A binder for this site on MraZ, a transcriptional regulator from Candidatus Woykebacteria, had to reconcile two kinds of chemistry. Aromatic and aliphatic side chains offered surface to bury, but among them lay carboxylates, hydroxyls and backbone groups that would need new partners once water was displaced.

The target sequence, possibly a single domain of the protein: MFLGEHPTTLDDKRRLYLPKKIRDFLKNSELVFSRGFESCIFVWLREDWERANQKNLDNPITDLGARNIRRYLFSGAEILLADKLGRCLVPDHLTKYAHLKSEIVLIGAGDHFEIWDKELWNQYFDILEAQ

The starting nanobody, numbered sequentially along its chain: QVQLQESGGGSVQAGGSLKLSCAASGRSFSLDNIGWFRQAPGQDREFVATITPFGSTVYADSVKGRFTISRDNAKNTGYLQMNSLKPEDTAVYYCAAFRFLRAGGWRLEFYWGQGTQVTVSS

Co-folded model of the target and the binder:
Amino acid sequence: MFLGEHPTTLDDKRRLYLPKKIRDFLKNSELVFSRGFESCIFVWLREDWERANQKNLDNPITDLGARNIRRYLFSGAEILLADKLGRCLVPDHLTKYAHLKSEIVLIGAGDHFEIWDKELWNQYFDILEAQ
Amino acid sequence: QVQLQESGGGSVQAGGSLKLSCAASGRSFSLDNIGWFRQAPGQDREFVATITPFGSTVYADSVKGRFTISRDNAKNTGYLQMNSLKPEDTAVYYCAAFRFLRAGGWRLEFYWGQGTQVTVSS
Repeated sequence: MFLGEHPTTLDDKRRLYLPKKIRDFLKNSELVFSRGFESCIFVWLREDWERANQKNLDNPITDLGARNIRRYLFSGAEILLADKLGRCLVPDHLTKYAHLKSEIVLIGAGDHFEIWDKELWNQYFDILEAQ
Repeated sequence: QVQLQESGGGSVQAGGSLKLSCAASGRSFSLDNIGWFRQAPGQDREFVATITPFGSTVYADSVKGRFTISRDNAKNTGYLQMNSLKPEDTAVYYCAAFRFLRAGGWRLEFYWGQGTQVTVSS
């Protein structure tokens, strides 16, 4: 289960450094990176992504939005592994989609985590609180 | 409760352009993803384009390079600029607003407009 906010960095070669707590939990599992809502990247353990994807497929017919958004979530998804130094090479199209700069925050969301540009996360969070 | 009102549909010759608008009332769009979908007769509703609150866009392959989605949060409105229209683009176009609720997994909060007809003649 993924919890909390974890600051980290993205280097000039698009390598995201996974904090030790996250690395220890993931070990050598395959990760699925996909577009998230609100300009973030979703990261799942592969098995958890398959389970979440099945849940979306099982939505009632009256929830046509969930079926149609499948293309949005899974287009451009990639399976990745961390390297020996605990870094993931983030695909270029996902870094552009999420407007990632060097300062990153990883956000635990229970069954997955999210990669956010730190400035965008702060802006998003401020708007949520004002509402 | 959000209400979505599309406008800008109509008839145009192949190669022409149209700009669709989607005005929201009842709440601000500022945290919503805005999407455009379309449904041709006898077919399922299909994805056309989305734009996030922070301006990231995704397009269906069939419209890339011809359509541009945009938003103006101050006017609470989303737009779809459609250029180089083809007869295959003929459909009812629907605006959508949606948010991802993060607690305990994810759940979409999703709202549809009533649709606007676009007809492209050869």

Nothing was measured in the laboratory: all structures and outcomes were computed. Each step applied one or more substitutions to the working design, the best binder up to that point, and was compared with it.

## Step 1: Proline 53 in CDR2

P53F probably left the binder holding the target less tightly, according to the prediction. The proline had rested against target E38, whereas the phenylalanine reached to I127. Binder F54 gained contact with target W116 and Q123, and binder T50 with I69. However, T52 lost target Y97, F98 lost target F37, and R102 lost its hydrogen bond to Y124. Replacing a compact, rigid residue with a large ring may have shifted the binder's seating at a net cost. The substitution was dropped.

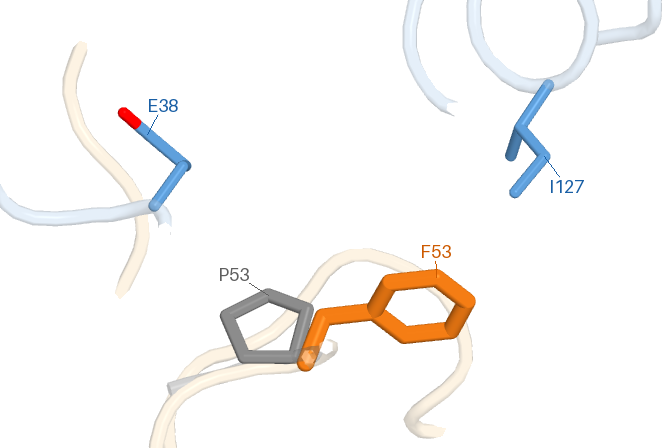
P53F beside target E38 and I127, with the old side chain in gray, the new one in orange and target residues in blue. In every panel, a dashed line is a polar contact in that particular model; some don't hold up in repeat predictions, and the text doesn't count them.

## Step 2: Positions 58, 99 and 110

On a first reading of the model, V58M/R99L/F110L seemed to hurt binding severely. In the binder, V58 of CDR2 had lain against target Y72, while in CDR3 R99 had grazed E38 and Q131 and F110 had covered G65. A helical glycine leaves a flat patch that can suit an aromatic ring. The variant could not be placed reliably on the target, so the damage could not be traced to any one substitution, and none was kept.

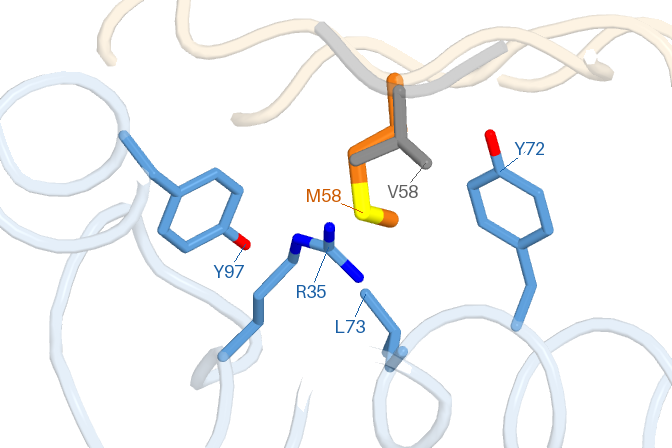
V58M with target R35, Y72, L73 and Y97.

## Step 3: One position in each CDR

The L31I/F54L/W106F combination was predicted to compromise affinity heavily. Binder L31 had touched the target helix at Y124, I127 and L128, as well as Q131 beyond it, but the isoleucine retained only Q131. Binder F54 had met S39, L120 and Y124, with a backbone hydrogen bond to H99; the leucine kept only Y124.

Position 106, previously without a stable partner, now met target F37, F42, W44 and H112, while binder P53, F98 and F100 each gave up contact. The losses around CDR1 and CDR2 may have outweighed that gain, although the individual effects could not be separated. The set was discarded.

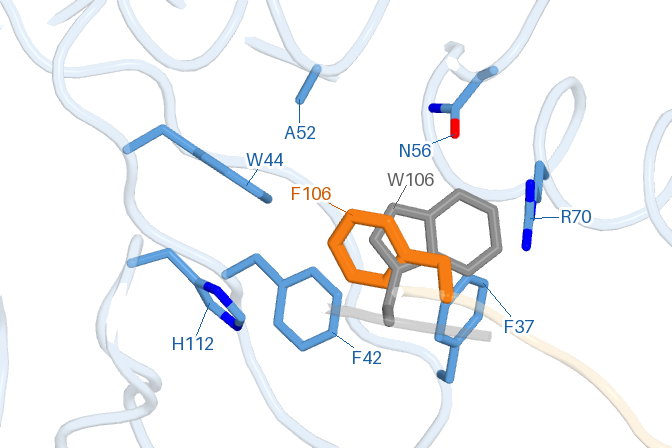
W106F with target F37, F42, W44, R70 and H112 among the surrounding residues.

## Step 4: Threonines 50 and 52

With T50Y/T52P, the computed affinity fell steeply. Binder T50 had made no lasting contact, but T52 had nestled against target E38 and Y97 and hydrogen-bonded to S39. Proline removed that hydroxyl and restricted the backbone, while tyrosine added bulk nearby. Either could have disturbed CDR2. No dependable complex emerged to distinguish them, and both threonines stayed.

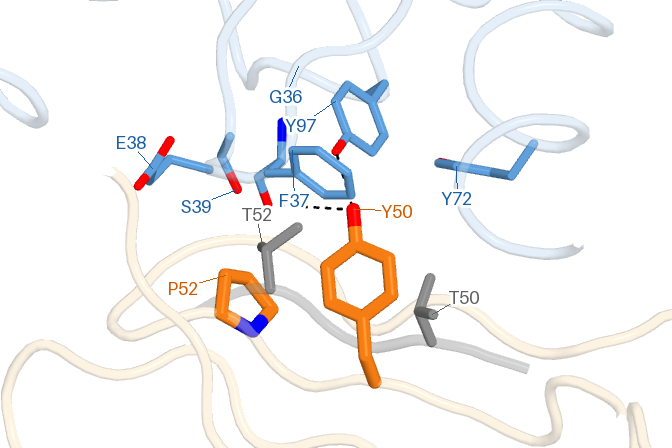
T50Y/T52P near target F37, E38, S39, Y72 and Y97.

## Step 5: Serine 56 and leucine 108

S56G/L108M probably weakened the binder's modelled grip a great deal. S56 in CDR2 had formed hydrogen bonds to target S39, H99 and the backbone of Y97, a network that glycine has no side chain to maintain. L108 in CDR3 had sat against target F37 and A66, and methionine kept its nonpolar character in a more flexible form. The missing hydroxyl was the likelier cause on chemical grounds, but the variant had no trustworthy binding geometry to confirm it. Neither substitution was retained.

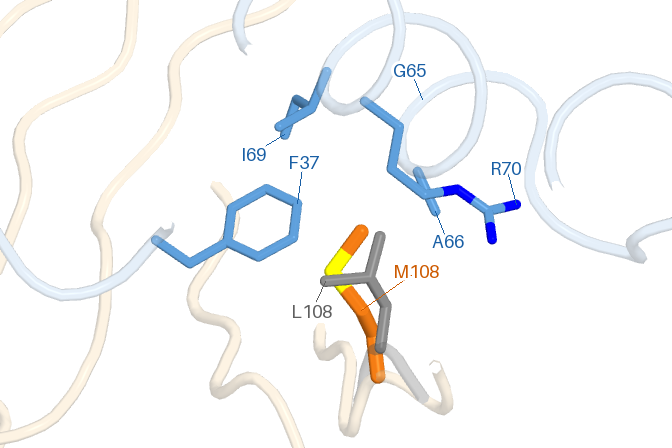
L108M with target F37, G65, A66, I69 and R70.

## Step 6: Isoleucine at 56

Taken alone, S56I appeared in the calculation to be very harmful to binding. It presented a branched hydrocarbon to target S39, H99 and the Y97 backbone, where the serine had supplied a hydrogen-bonding partner. The model found no convincing arrangement of the complex. Crowding these polar groups while leaving them unsatisfied would plausibly be expensive, and the serine remained.

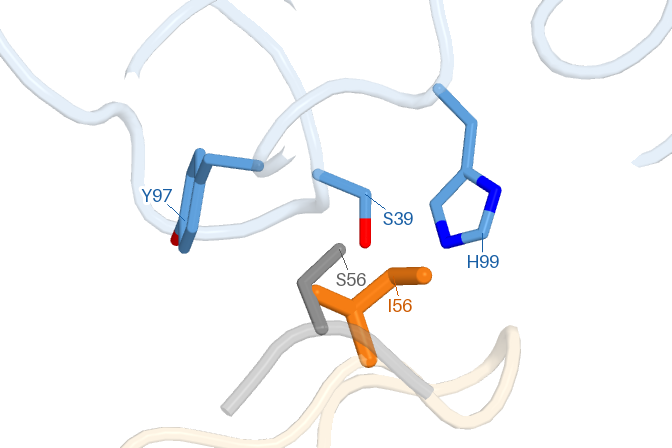
S56I beside target S39, Y97 and H99.

## Step 7: Arginine at 56

The S56R substitution sharply reduced predicted affinity, and the binder's placement was again uncertain. Arginine can donate hydrogen bonds, but it carries its donors on a long, charged side chain, far from where the serine had met target S39, Y97 and H99. The glycine, isoleucine and arginine variants had all lost a small hydroxyl close to the backbone, which suggested that the site required both polarity and short reach. Arginine was rejected.

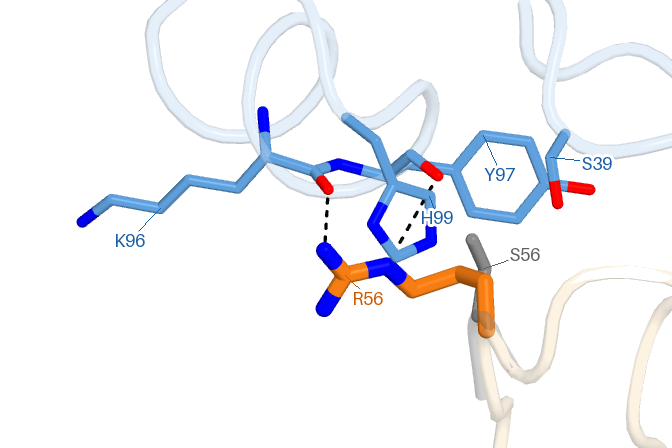
S56R with target S39, K96, Y97 and H99.

## Step 8: Histidine at 52

With T52H, expected affinity dropped markedly. No well-defined complex was obtained, so the histidine's contacts were unknown. An imidazole can form hydrogen bonds, but probably could not reproduce the threonine's bond to target S39 while fitting beside E38 and Y97. The earlier proline variant had lacked the same hydroxyl, consistent with a need for a compact polar group here too. T52 was kept.

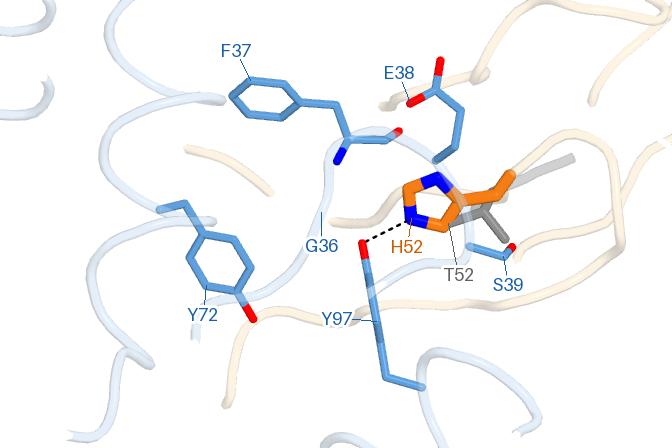
T52H near target F37, E38, S39, Y72 and Y97.

## Step 9: Leucine 31 in CDR1

By itself, L31I probably tightened binding, as judged from the model. The isoleucine touched the same target residues as the leucine: Y124, I127, L128 and Q131. Elsewhere, binder N33 gained a hydrogen bond to the E38 backbone, framework F47 met target N68, and F54 met Q123, while F98 lost target F37.

Moving the branch closer to the backbone may have adjusted how CDR1 sat against the helix. The result also suggested that L31I alone had not caused the decline in step 3. It entered the working design.

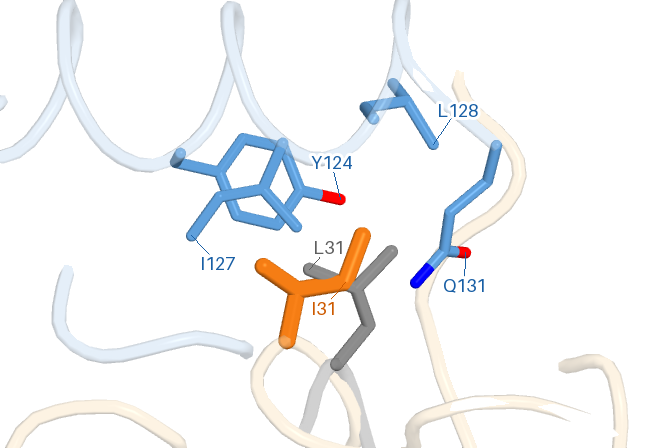
L31I against target Y124, I127, L128 and Q131.

## Step 10: Aromatic residues in CDR3

The modelling indicated that F100V/W106F helped binding. Binder F100 had contacted target F37, F42 and H112; the valine kept F37, added E38 and preserved the backbone hydrogen bond to E38. In the working design, W106 had by now settled against target F37, W44, N56 and R70. Its replacement kept F37 and R70 and took over F42 and H112, while binder F98 regained target F37.

The smaller pair may have shared this largely aromatic surface with less crowding. Neither substitution was tested alone, and they were carried forward together.

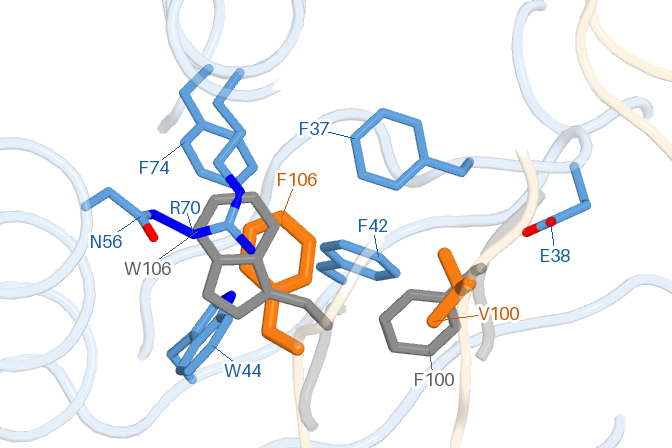
F100V/W106F with target F37, E38, F42, W44 and R70 among their neighbors.

## Step 11: Serine 28 and phenylalanine 54

The S28K/F54A pair greatly compromised computed affinity. Binder S28 in CDR1 had made a backbone hydrogen bond to target Q131, which the lysine only brushed. Alanine at 54 retained L120 but lost Q123 and Y124, and its backbone bonded to S39 in place of H99. Binder N33 also switched its backbone partner from target E38 to F37, and F106 lost H112.

Both variants that shrank F54, here and in step 3, fared much worse. This suggested that the ring filled an important space, though other substitutions accompanied it each time. The pair was dropped.

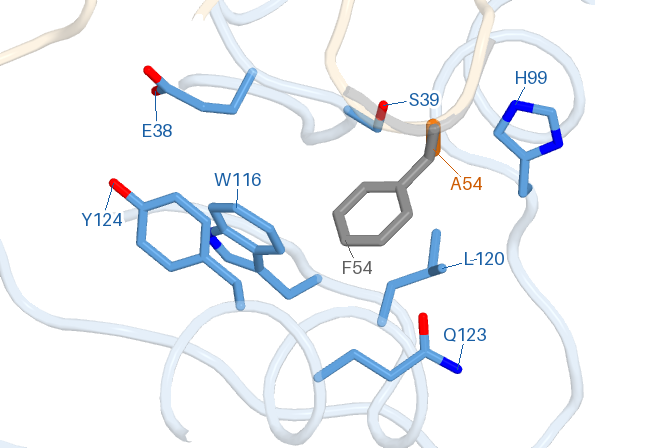
F54A with target S39, H99, W116, L120, Q123 and Y124.

## Step 12: Asparagine 33 in CDR1

With N33K, predicted affinity fell a long way. The asparagine had hydrogen-bonded to both the side chain and the backbone of target E38. The lysine formed no salt bridge with that glutamate, and instead bonded to Y72, Y97 and the backbone of target G36 and F37.

Meanwhile, binder framework residues F37 and F47 lost target G65 and I69 respectively, and S28 lost its bond to Q131. The new hydrogen bonds apparently could not repay the cost of burying a charge and loosening the framework contacts. N33 stayed.

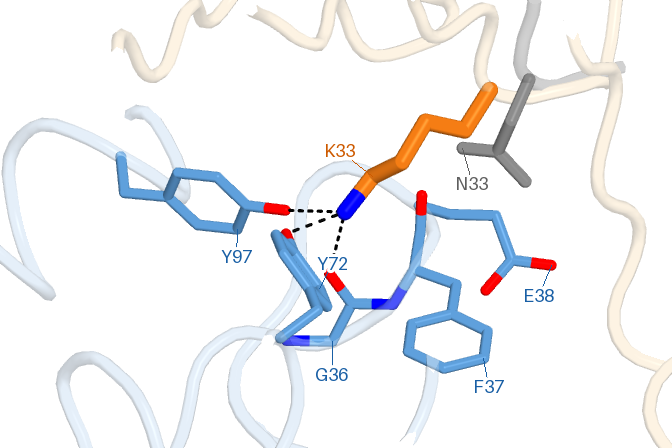
N33K among target G36, F37, E38, Y72 and Y97.

## Step 13: Glycine 55 in CDR2

G55H probably left the modelled binding about as tight as before. The glycine had scarcely reached target S39, and the histidine only skimmed S39 and H99, while binder S28 lost its bond to Q131. Although it lay between F54 and S56, this position seemed to direct its side chain away from the interface. The substitution was not adopted.

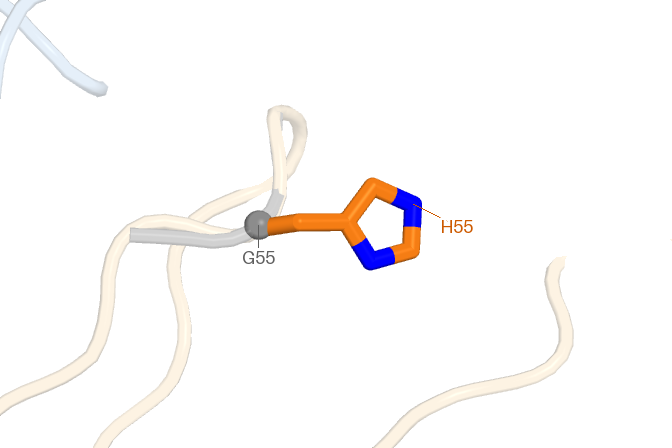
G55H, with no target residue close enough to be drawn.

## Step 14: Glutamine at 106

F106Q looked neutral for binding in the prediction. The phenylalanine's contacts with target F37, F42, R70 and H112 gave way to contact with A109 and hydrogen bonds to H112 and E114. This part of the target offered both rings and polar groups, so one kind of interaction may have compensated for the other. With no advantage from the exchange, F106 remained.

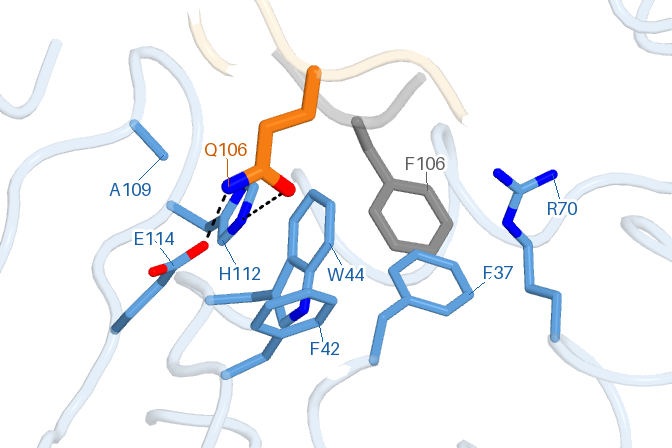
F106Q with target F37, F42, R70, A109, H112 and E114.

## Step 15: Positions 32 and 34

The D32Y/I34V pair was computed to leave affinity essentially intact. Neither CDR1 position engaged the target consistently, before or after. Binder I31 gained a backbone hydrogen bond to target Y124, F110 reached T62, and N33 exchanged the backbone of target E38 for that of F37. R99 and R102 lost their bonds to Q131 and Y124 respectively. These indirect changes apparently balanced, and the pair was not kept.

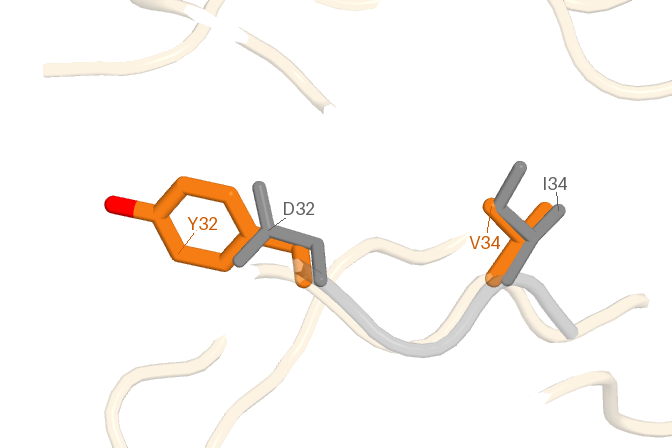
D32Y/I34V, with no target residue near enough to be drawn.

## Step 16: Positions 28, 32 and 104

With S28T/D32Y/G104S, predicted affinity rose. Binder T28 leaned against target Q131, replacing the serine's backbone hydrogen bond, while Y32 and CDR3 residue S104 stayed without regular partners. Binder I31 gained a backbone bond to target Y124, R102 met W121, and F106 met A109. F54 lost Q123, and R99 and R102 again lost their bonds to Q131 and Y124.

Several of these shifts had also occurred in the neutral step 15, so the contacts did not clearly explain the gain. Subtle changes in loop shape were possible, but no single substitution could be credited. All three were carried forward.

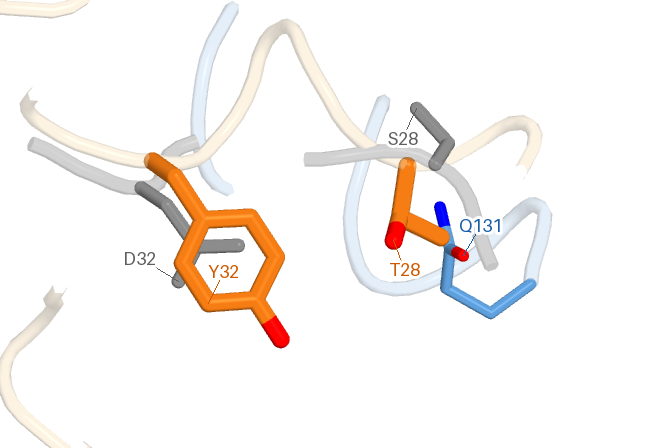
S28T/D32Y with target Q131.

## The resulting design and the site's preferences

The best design overall carried S28T/L31I/D32Y/F100V/G104S/W106F. It had a confidently modelled interface and was predicted to bind far better than the starting nanobody.

Its sequence: QVQLQESGGGSVQAGGSLKLSCAASGRTFSIYNIGWFRQAPGQDREFVATITPFGSTVYADSVKGRFTISRDNAKNTGYLQMNSLKPEDTAVYYCAAFRVLRASGFRLEFYWGQGTQVTVSS

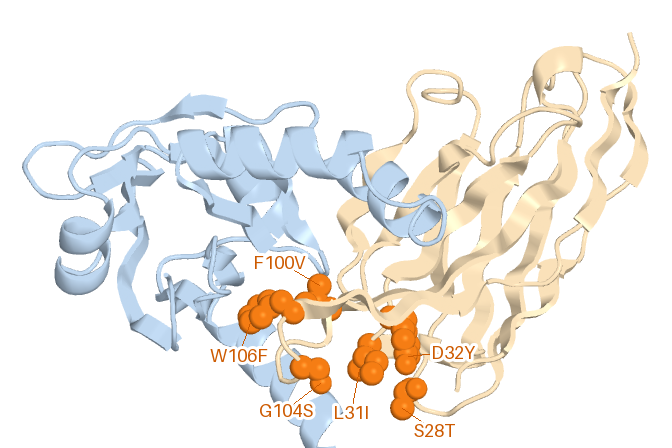
The whole final complex, with the target in pale blue, the binder in pale orange and the side chains that differ from the start as orange spheres.

The predictions favored short, neutral hydrogen-bonding side chains facing the target's polar groups: binder N33 at E38, T52 at S39, and S56 at S39, H99 and the Y97 backbone. Around them, they favored a compact proline at 53, isoleucine at 31 against the Y124–L128 helix and, less certainly, an aromatic ring at 54 beside target L120 and Y124.

In CDR3, valine at 100 with phenylalanine at 106 suited the surface around target F37, although glutamine served about equally at 106. Binder R102 formed salt bridges with target E38 and E114, while binder F37, F47, V58, F98, L108, F110 and W112 covered the helix from G65 to Y72 and neighboring target F37. None of these was varied alone, so their importance rested mainly on the modelled contacts. Positions 32, 34 and 55 appeared tolerant.

The changes to avoid, by these predictions, were removal of the hydroxyls at 52 and 56, long cationic side chains at 33 or 56, a bulky ring at 53 and probably a smaller residue at 54.